Q: These are the two sequences.

The target, a beta/gamma crystallin from Streptomycetaceae: MRLRHAIGGALGALALIVTVPTSANAATGQFVFTYNRDGKTIEGRLHDPKARECIDLDEVAKPDSTPAHSPRNRTNSIATVYTDLECEGESFALKAHSGYGGEGLKFRSVVFNQ

The starting binder, a 78-residue minibinder: DEEFEFLKEANEFKNEFIDEVEERGIRDKEEIRKLFREELKDFKKYIRKKFGDSTDEKYKKYFKELEKNVEEYAEDLQ

This is the structural model for those sequences.
């Protein structure tokens, strides 16, 4: 474990122009997960998912389904998965591009934030 | 709940491990495995101190999943 230092930087330029994408409502890439249906293990995915809003995973939205697991976040955004629908319950943050989880990481909803 | 707190700790450890691999620019699968084994030993010591000496056996399945996740990450880099 590394000691995390504050990233020091002098912001000396008054004219620092940050171009924020005003219409960027989606992450770019694939969010991949695993779920079970009818005794089969199936790979699900969200392609270019909407950002900044909670996504309930249709594949596991019914209360009697087993939750999704084994997420792989191959999007350009942080994916926060939640144990319950509507992004409620406990949460786990998955790094952009390389955020992975195992079978023990169970979830039913996700939000993507840039 | 102890199991949930363990899963949070394991997820954080994995995120930090992947950060370190990327910060060092390591892409070779065997180098990643070596680093992971070294850091996992320290993580297990931390976990035993926090949750008790029986945690290696109690959470054995989750440790195997963690190893599998890191192996999958390493394969994806190749």
């Amino acid at each position: 474990m590394r000691l995390r230092h504050a990233i020091g930087g002098a912001l000396g330029a008054l004219a620092l122009i940050v171009t924020v994408p005003t219409s960027a409502n989606a992450a770019t890439g694939q969010f991949v997960f695993t779920y079970n249906r009818d005794g089969k293990t199936i790979e699900g995915r969200l392609h270019d998912p909407k950002a900044r809003e909670c996504i309930d995973l249709d594949e596991v939205a019914k209360p009697d389904s087993t939750p999704a697991h084994s997420p792989r976040n191959r999007t350009n955004s942080i994916a926060t998965v939640y144990t319950d629908l509507e992004c409620e319950g406990e949460s786990f943050a998955l790094k952009a591009h390389s955020g992975y989880g195992g079978e023990g990481l169970k979830f039913r909803s996700v939000v993507f934030n840039q | 709940d102890e199991e949930f707190e363990f899963l949070k700790e394991a997820n954080e450890f994995k995120n930090e491990f992947i950060d370190e691999v990327e910060e060092r620019g390591i892409r070779d699968k065997e180098e990643i495995r070596k680093l992971f084994r070294e850091e996992l030993k320290d993580f297990k010591k931390y976990i035993r101190k926090k949750f008790g000496d029986s945690t290696d056996e109690k959470y054995k399945k989750y440790f195997k999943e963690l190893e599998k996740n890191v192996e999958e990450y390493a394969e994806d880099l190749q």

Which part of the target matters here?

A: A strand from Ser91 to Leu94, and loop residues including Arg72, Arg74, Glu90, Lys95 and much of Ser98 to Leu105. All structures and outcomes here come from computation, not measurement. Each swap alters the binder, and each variant is compared with the parent sequence, the best design so far.

Q: What does Glu16→Ser + Ile18→Leu do in helix 1?

A: The starting binder has no reliable placement on the target, so neither residue has known contacts. The pair is predicted to be harmful. The variant is also unplaced, leaving the cause unclear.

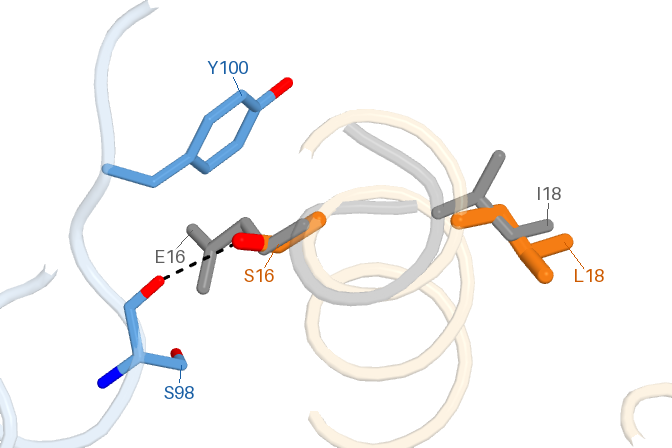
Glu16→Ser + Ile18→Leu near target Ser98 and Tyr100, with the old binder laid onto the new pose, old side chains gray, new ones orange and target residues blue. Each close-up shows one of several predicted models, with close polar atoms joined by dashes; the discussion ignores those that don't recur across predictions.

Q: And Asn15→His, in the same helix?

A: Asn15 has no assignable partner. Predicted binding is weaker with the bulkier ring, and no dependable pose shows why.

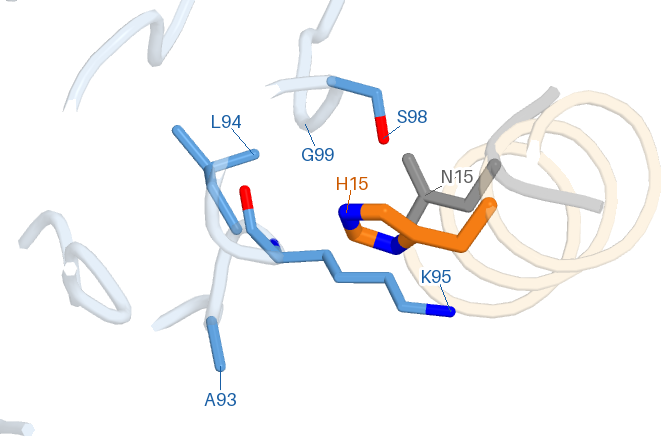
Asn15→His with target Ala93, Leu94, Lys95, Ser98 and Gly99.

Q: What about Glu23→Gln + Glu65→Asn?

A: These acids, in helices 1 and 3, have no established contacts. Replacing both with neutral amides underperforms in silico, and the binder's position stays uncertain.

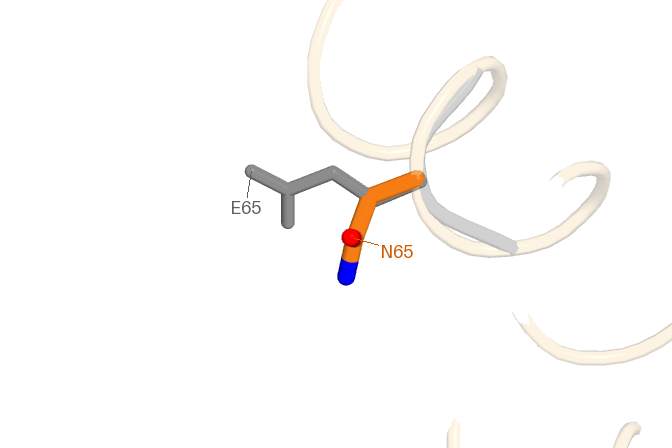
Glu65→Asn, with the old binder laid onto the new pose and no target residue close enough to draw.

Q: How does Phe4→Glu + Asn15→Ser fare?

A: What these helix 1 residues touch is unknown. Predicted affinity falls. Without a trustworthy pose, the added charge and the shortened side chain cannot be judged separately.

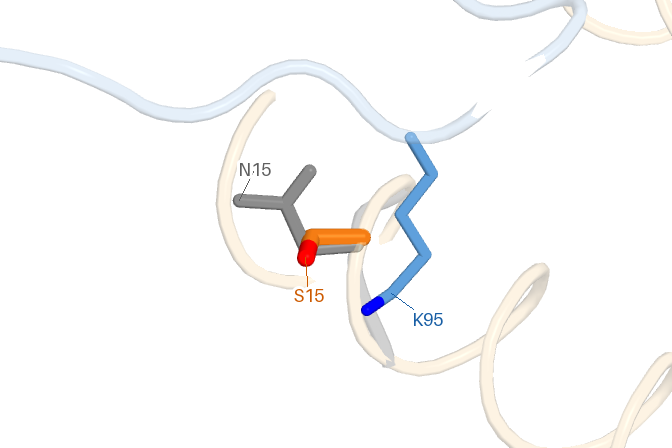
Asn15→Ser near target Lys95, with the old binder laid onto the new pose.

Q: And Phe4→Tyr alone?

A: This adds a hydroxyl to a ring with no known partner. It is computed to be unfavorable, and there is still no interface to interpret.

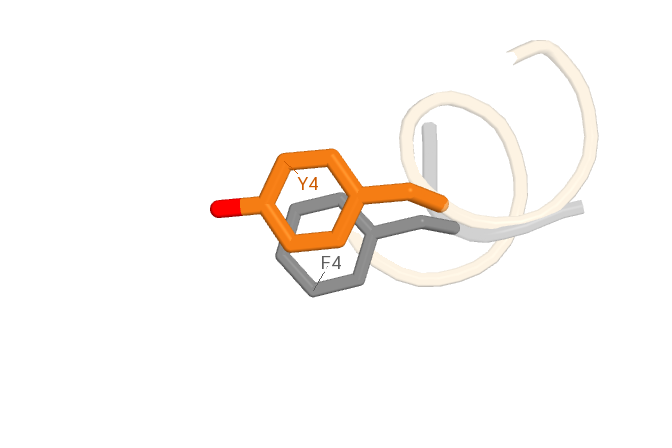
Phe4→Tyr, with the old binder laid onto the new pose and no target residue within drawing range.

Q: What happens with Glu65→Lys?

A: The charge reverses at a helix 3 position whose contacts are undefined. The variant underperforms in silico and remains unplaced, so no particular repulsion can be blamed.

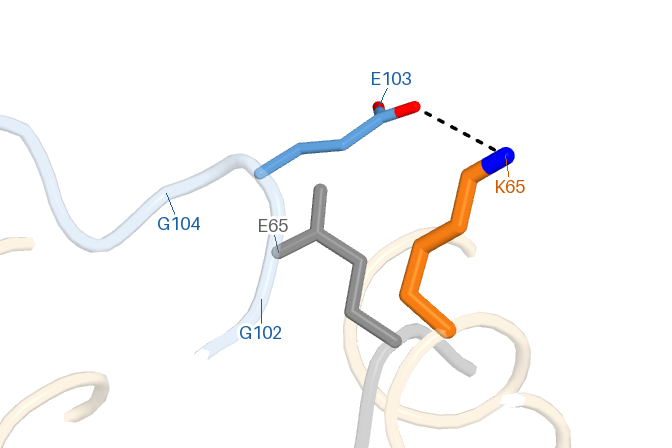
Glu65→Lys with target Gly102, Glu103 and Gly104.

Q: And Lys14→Met?

A: Lys14, in helix 1, has no defined contacts either. Predicted binding is about unchanged, and the pose is unresolved. The starting design remains the parent sequence.

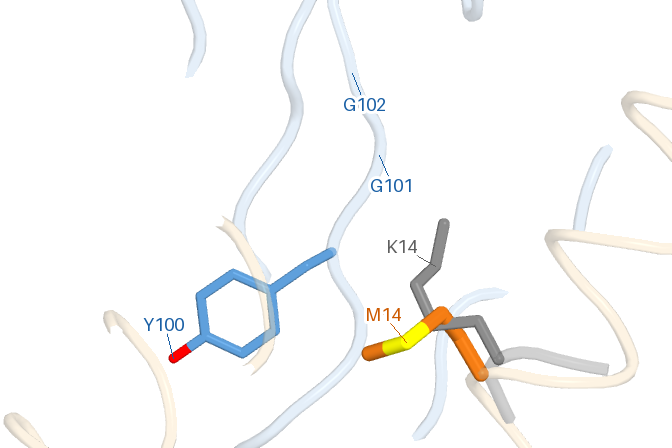
Lys14→Met with target Tyr100, Gly101 and Gly102.

Q: What does Phe4→Met + Glu65→Asp do?

A: Neither old residue has a known partner. Predicted affinity rises sharply, and this variant becomes the parent sequence. The binder now has a credible pose. Met4 rests against target Glu90 and Phe92, while Asp65 lies against target Gly102 and hydrogen-bonds to the backbone of target Glu103 and Gly104.

Flexible methionine may fit beside the target's ring, and short aspartate may suit the exposed loop backbone despite the nearby negative charge of target Glu103. Neither swap is tested alone, so the credit is shared.

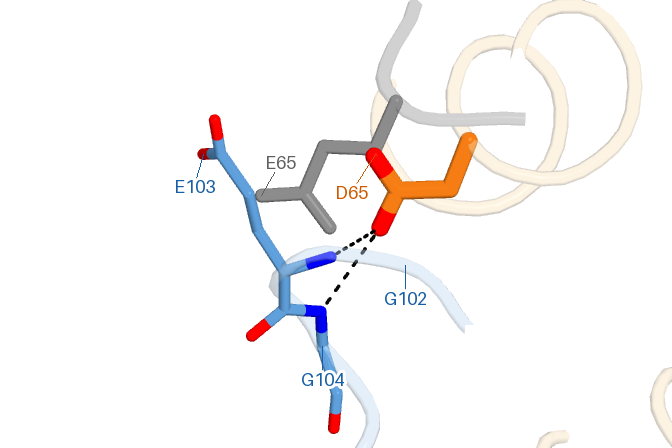
Glu65→Asp with target Gly102, Glu103 and Gly104.

Q: What about Asp76→Glu, in helix 3?

A: Asp76 forms a salt bridge with target Arg74 and a hydrogen bond with target Tyr100. Lengthening it by one carbon is predicted to be very harmful. The binder shifts, and Glu76 only grazes target His97. Binder Leu7 gains contact with target Gly104, but binder Asp65 and Asn69 lose hydrogen bonds to the glycine-rich loop. The position probably needs the right reach as well as the right charge.

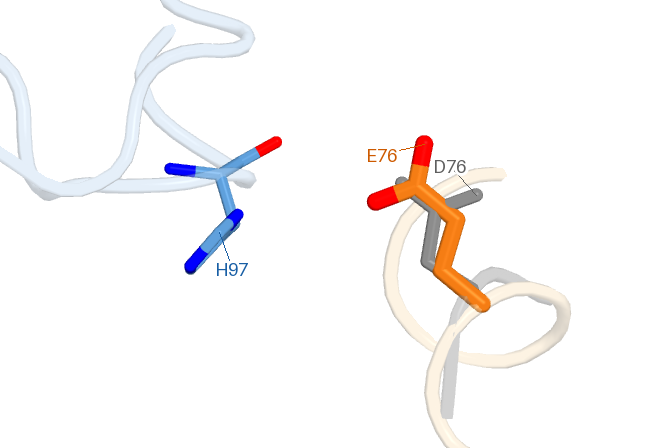
Asp76→Glu near target His97, with the old binder laid onto the new pose.

Q: And Lys14→Arg + Glu38→Leu?

A: Lys14 lies against target Tyr100 and hydrogen-bonds to its backbone, while Glu38, in helix 2, has no lasting target contact. Predicted binding is far weaker. Arg14 merely brushes target Ala93, Leu94, Tyr100, Gly101 and Leu105, and Leu38 makes no regular contact. Arginine's broad tip may fit poorly where lysine bonded, though an effect of Leu38 on the fold cannot be excluded.

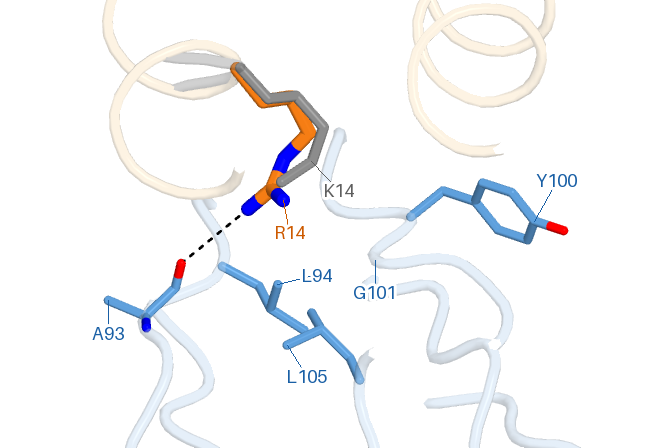
Lys14→Arg with target Ala93, Leu94, Tyr100, Gly101 and Leu105.

Q: How does Tyr73→Gln fare?

A: Tyr73, in helix 3, sits against target Ser98 and Tyr100. The swap is computed to be strongly unfavorable, and the binder loses its reliable placement. Glutamine presumably cannot replace the broad, flat surface that the ring offers this loop.

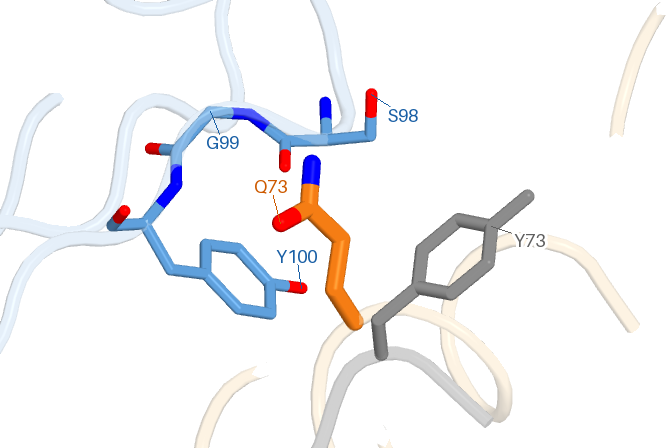
Tyr73→Gln, with the variant laid onto the earlier pose beside target Ser98, Gly99 and Tyr100.

Q: What about Glu16→Arg?

A: Glu16 touches target Leu3, outside the main site. Reversing its charge is predicted to be harmless, though no improvement, so it is not kept. Arg16 has no persistent partner, and binder Lys14 stops packing against target Tyr100. Neither lost contact seems to count for much.

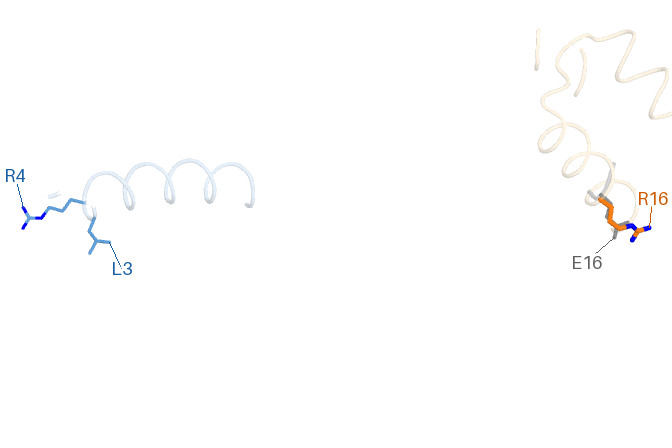
Glu16→Arg with target Leu3 and Arg4.

Q: And Asn15→His + Glu38→Trp?

A: In this parent sequence, Asn15 hydrogen-bonds to the backbone of target Ala93 and leans on target Lys95, while Glu38 has no stable target contact. Predicted affinity falls steeply, and the pose becomes uncertain. Histidine may not reproduce the amide's bond to the strand. It was also unfavorable alone in the starting design, but Trp38 could contribute here.

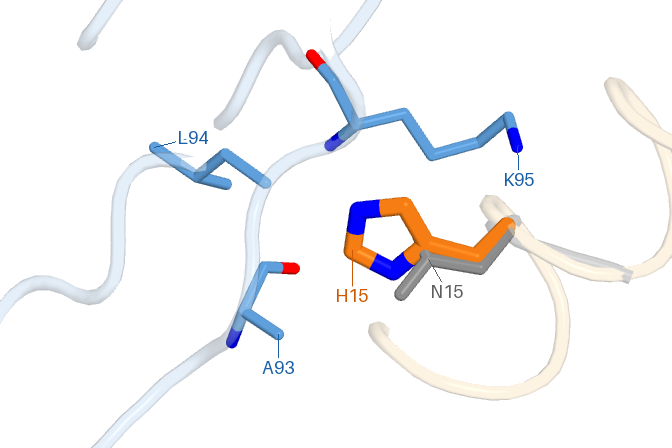
Asn15→His, with the variant laid onto the earlier pose beside target Ala93, Leu94 and Lys95.

Q: What does Glu23→Arg do?

A: Glu23 has no consistent contact with the target. Predicted binding stays about level, and the parent sequence stands. Arg23 finds no regular partner either, which probably explains why either charge is tolerated.

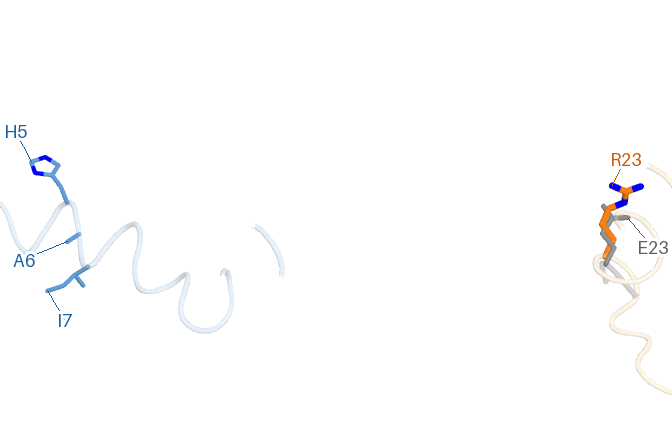
Glu23→Arg with target His5, Ala6 and Ile7.

Q: And Asn69→Asp, in helix 3?

A: Asn69 lies against target Tyr100 and Gly101 and hydrogen-bonds to the backbone of target Gly101 and Gly102. The variant outperforms in silico by a wide margin and becomes the parent sequence. Asp69 keeps the packing and the bond to target Gly102, loses the bond to target Gly101, and gains a salt bridge with target Arg72. Binder Glu22 also gains a hydrogen bond to target Ser98. Aspartate is nearly the same shape as asparagine, so it likely adds a complementary charge without spoiling the fit.

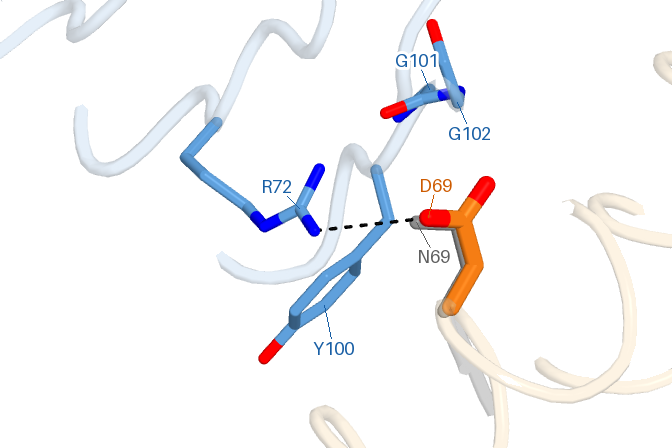
Asn69→Asp with target Arg72, Tyr100, Gly101 and Gly102.

Q: What about Asn15→Lys?

A: Asn15 still bonds to the backbone of target Ala93 and touches target Lys95. This swap is predicted to be severely harmful, and no dependable pose remains. Lysine would bring a positive charge beside target Lys95, but histidine also fared badly, so losing the compact amide may be the common cause.

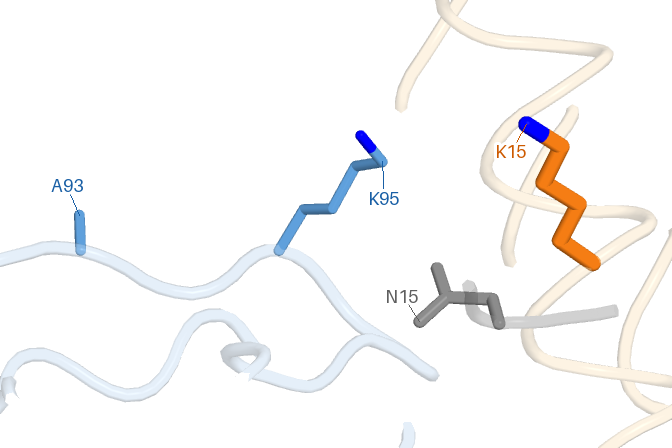
Asn15→Lys with target Ala93 and Lys95.

Q: How does Glu72→Ala fare?

A: Binder Glu72, in helix 3, forms a salt bridge with target Arg72 and packs against both it and target Tyr100. Predicted binding is much weaker. Ala72 retains only the contact with target Tyr100. Binder Glu22 also loses its bond to target Ser98, and binder Asp65 no longer lies against target Glu103. The missing salt bridge is the likeliest cause, suggesting that Asp69 alone does not satisfy the arginine.

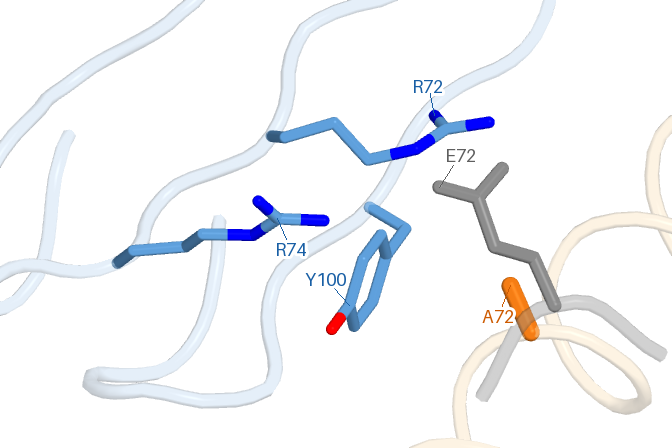
Binder Glu72→Ala with target Arg72, Arg74 and Tyr100.

Q: Which design comes out best overall?

A: The one carrying Phe4→Met + Glu65→Asp + Asn69→Asp. Its predicted binding is far stronger than the starting design's, and its interface is confidently modelled.

Its sequence is: DEEMEFLKEANEFKNEFIDEVEERGIRDKEEIRKLFREELKDFKKYIRKKFGDSTDEKYKKYFKDLEKDVEEYAEDLQ

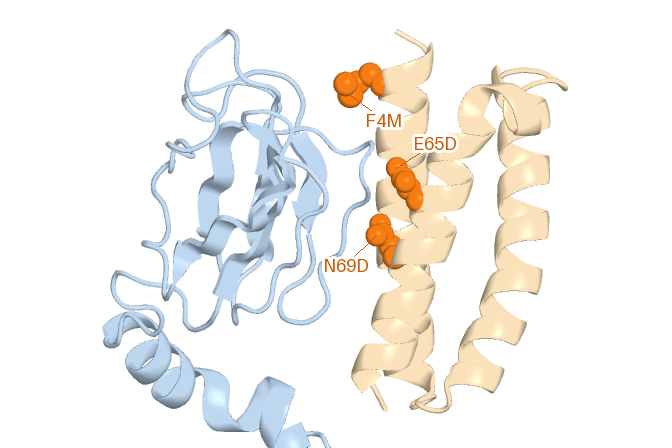
The whole final complex, with the target pale blue, the binder pale orange and side chains that differ from the start as orange spheres.

Q: What does this target want from a binder?

A: The predictions favor two helices with different jobs. Helix 3 presents acids: Asp69 and Glu72 to target Arg72, Asp76 to target Arg74, and Asp65 to the backbone of the glycine-rich loop. Its aromatic Tyr73 covers target Ser98 and Tyr100.

Helix 1 follows the strand. Its Met4, Leu7 and Lys8 gather around target Phe92, its small amides Asn11 and Asn15 bond to the backbone of target Ala93, and its Lys14 reaches the backbone of target Tyr100. Binder Lys8 and Asp19 pair with target Glu90 and Lys95, respectively. Several of these helix 1 roles rest on the modelled structure alone.

The predictions argue against lengthening binder Asp76, removing the acid at 72 or the ring at 73, and putting bulkier or basic residues at 15. Arginine at 14 is suspect, though never tested alone. Binder positions 16 and 23 tolerate a charge reversal but gain nothing from it.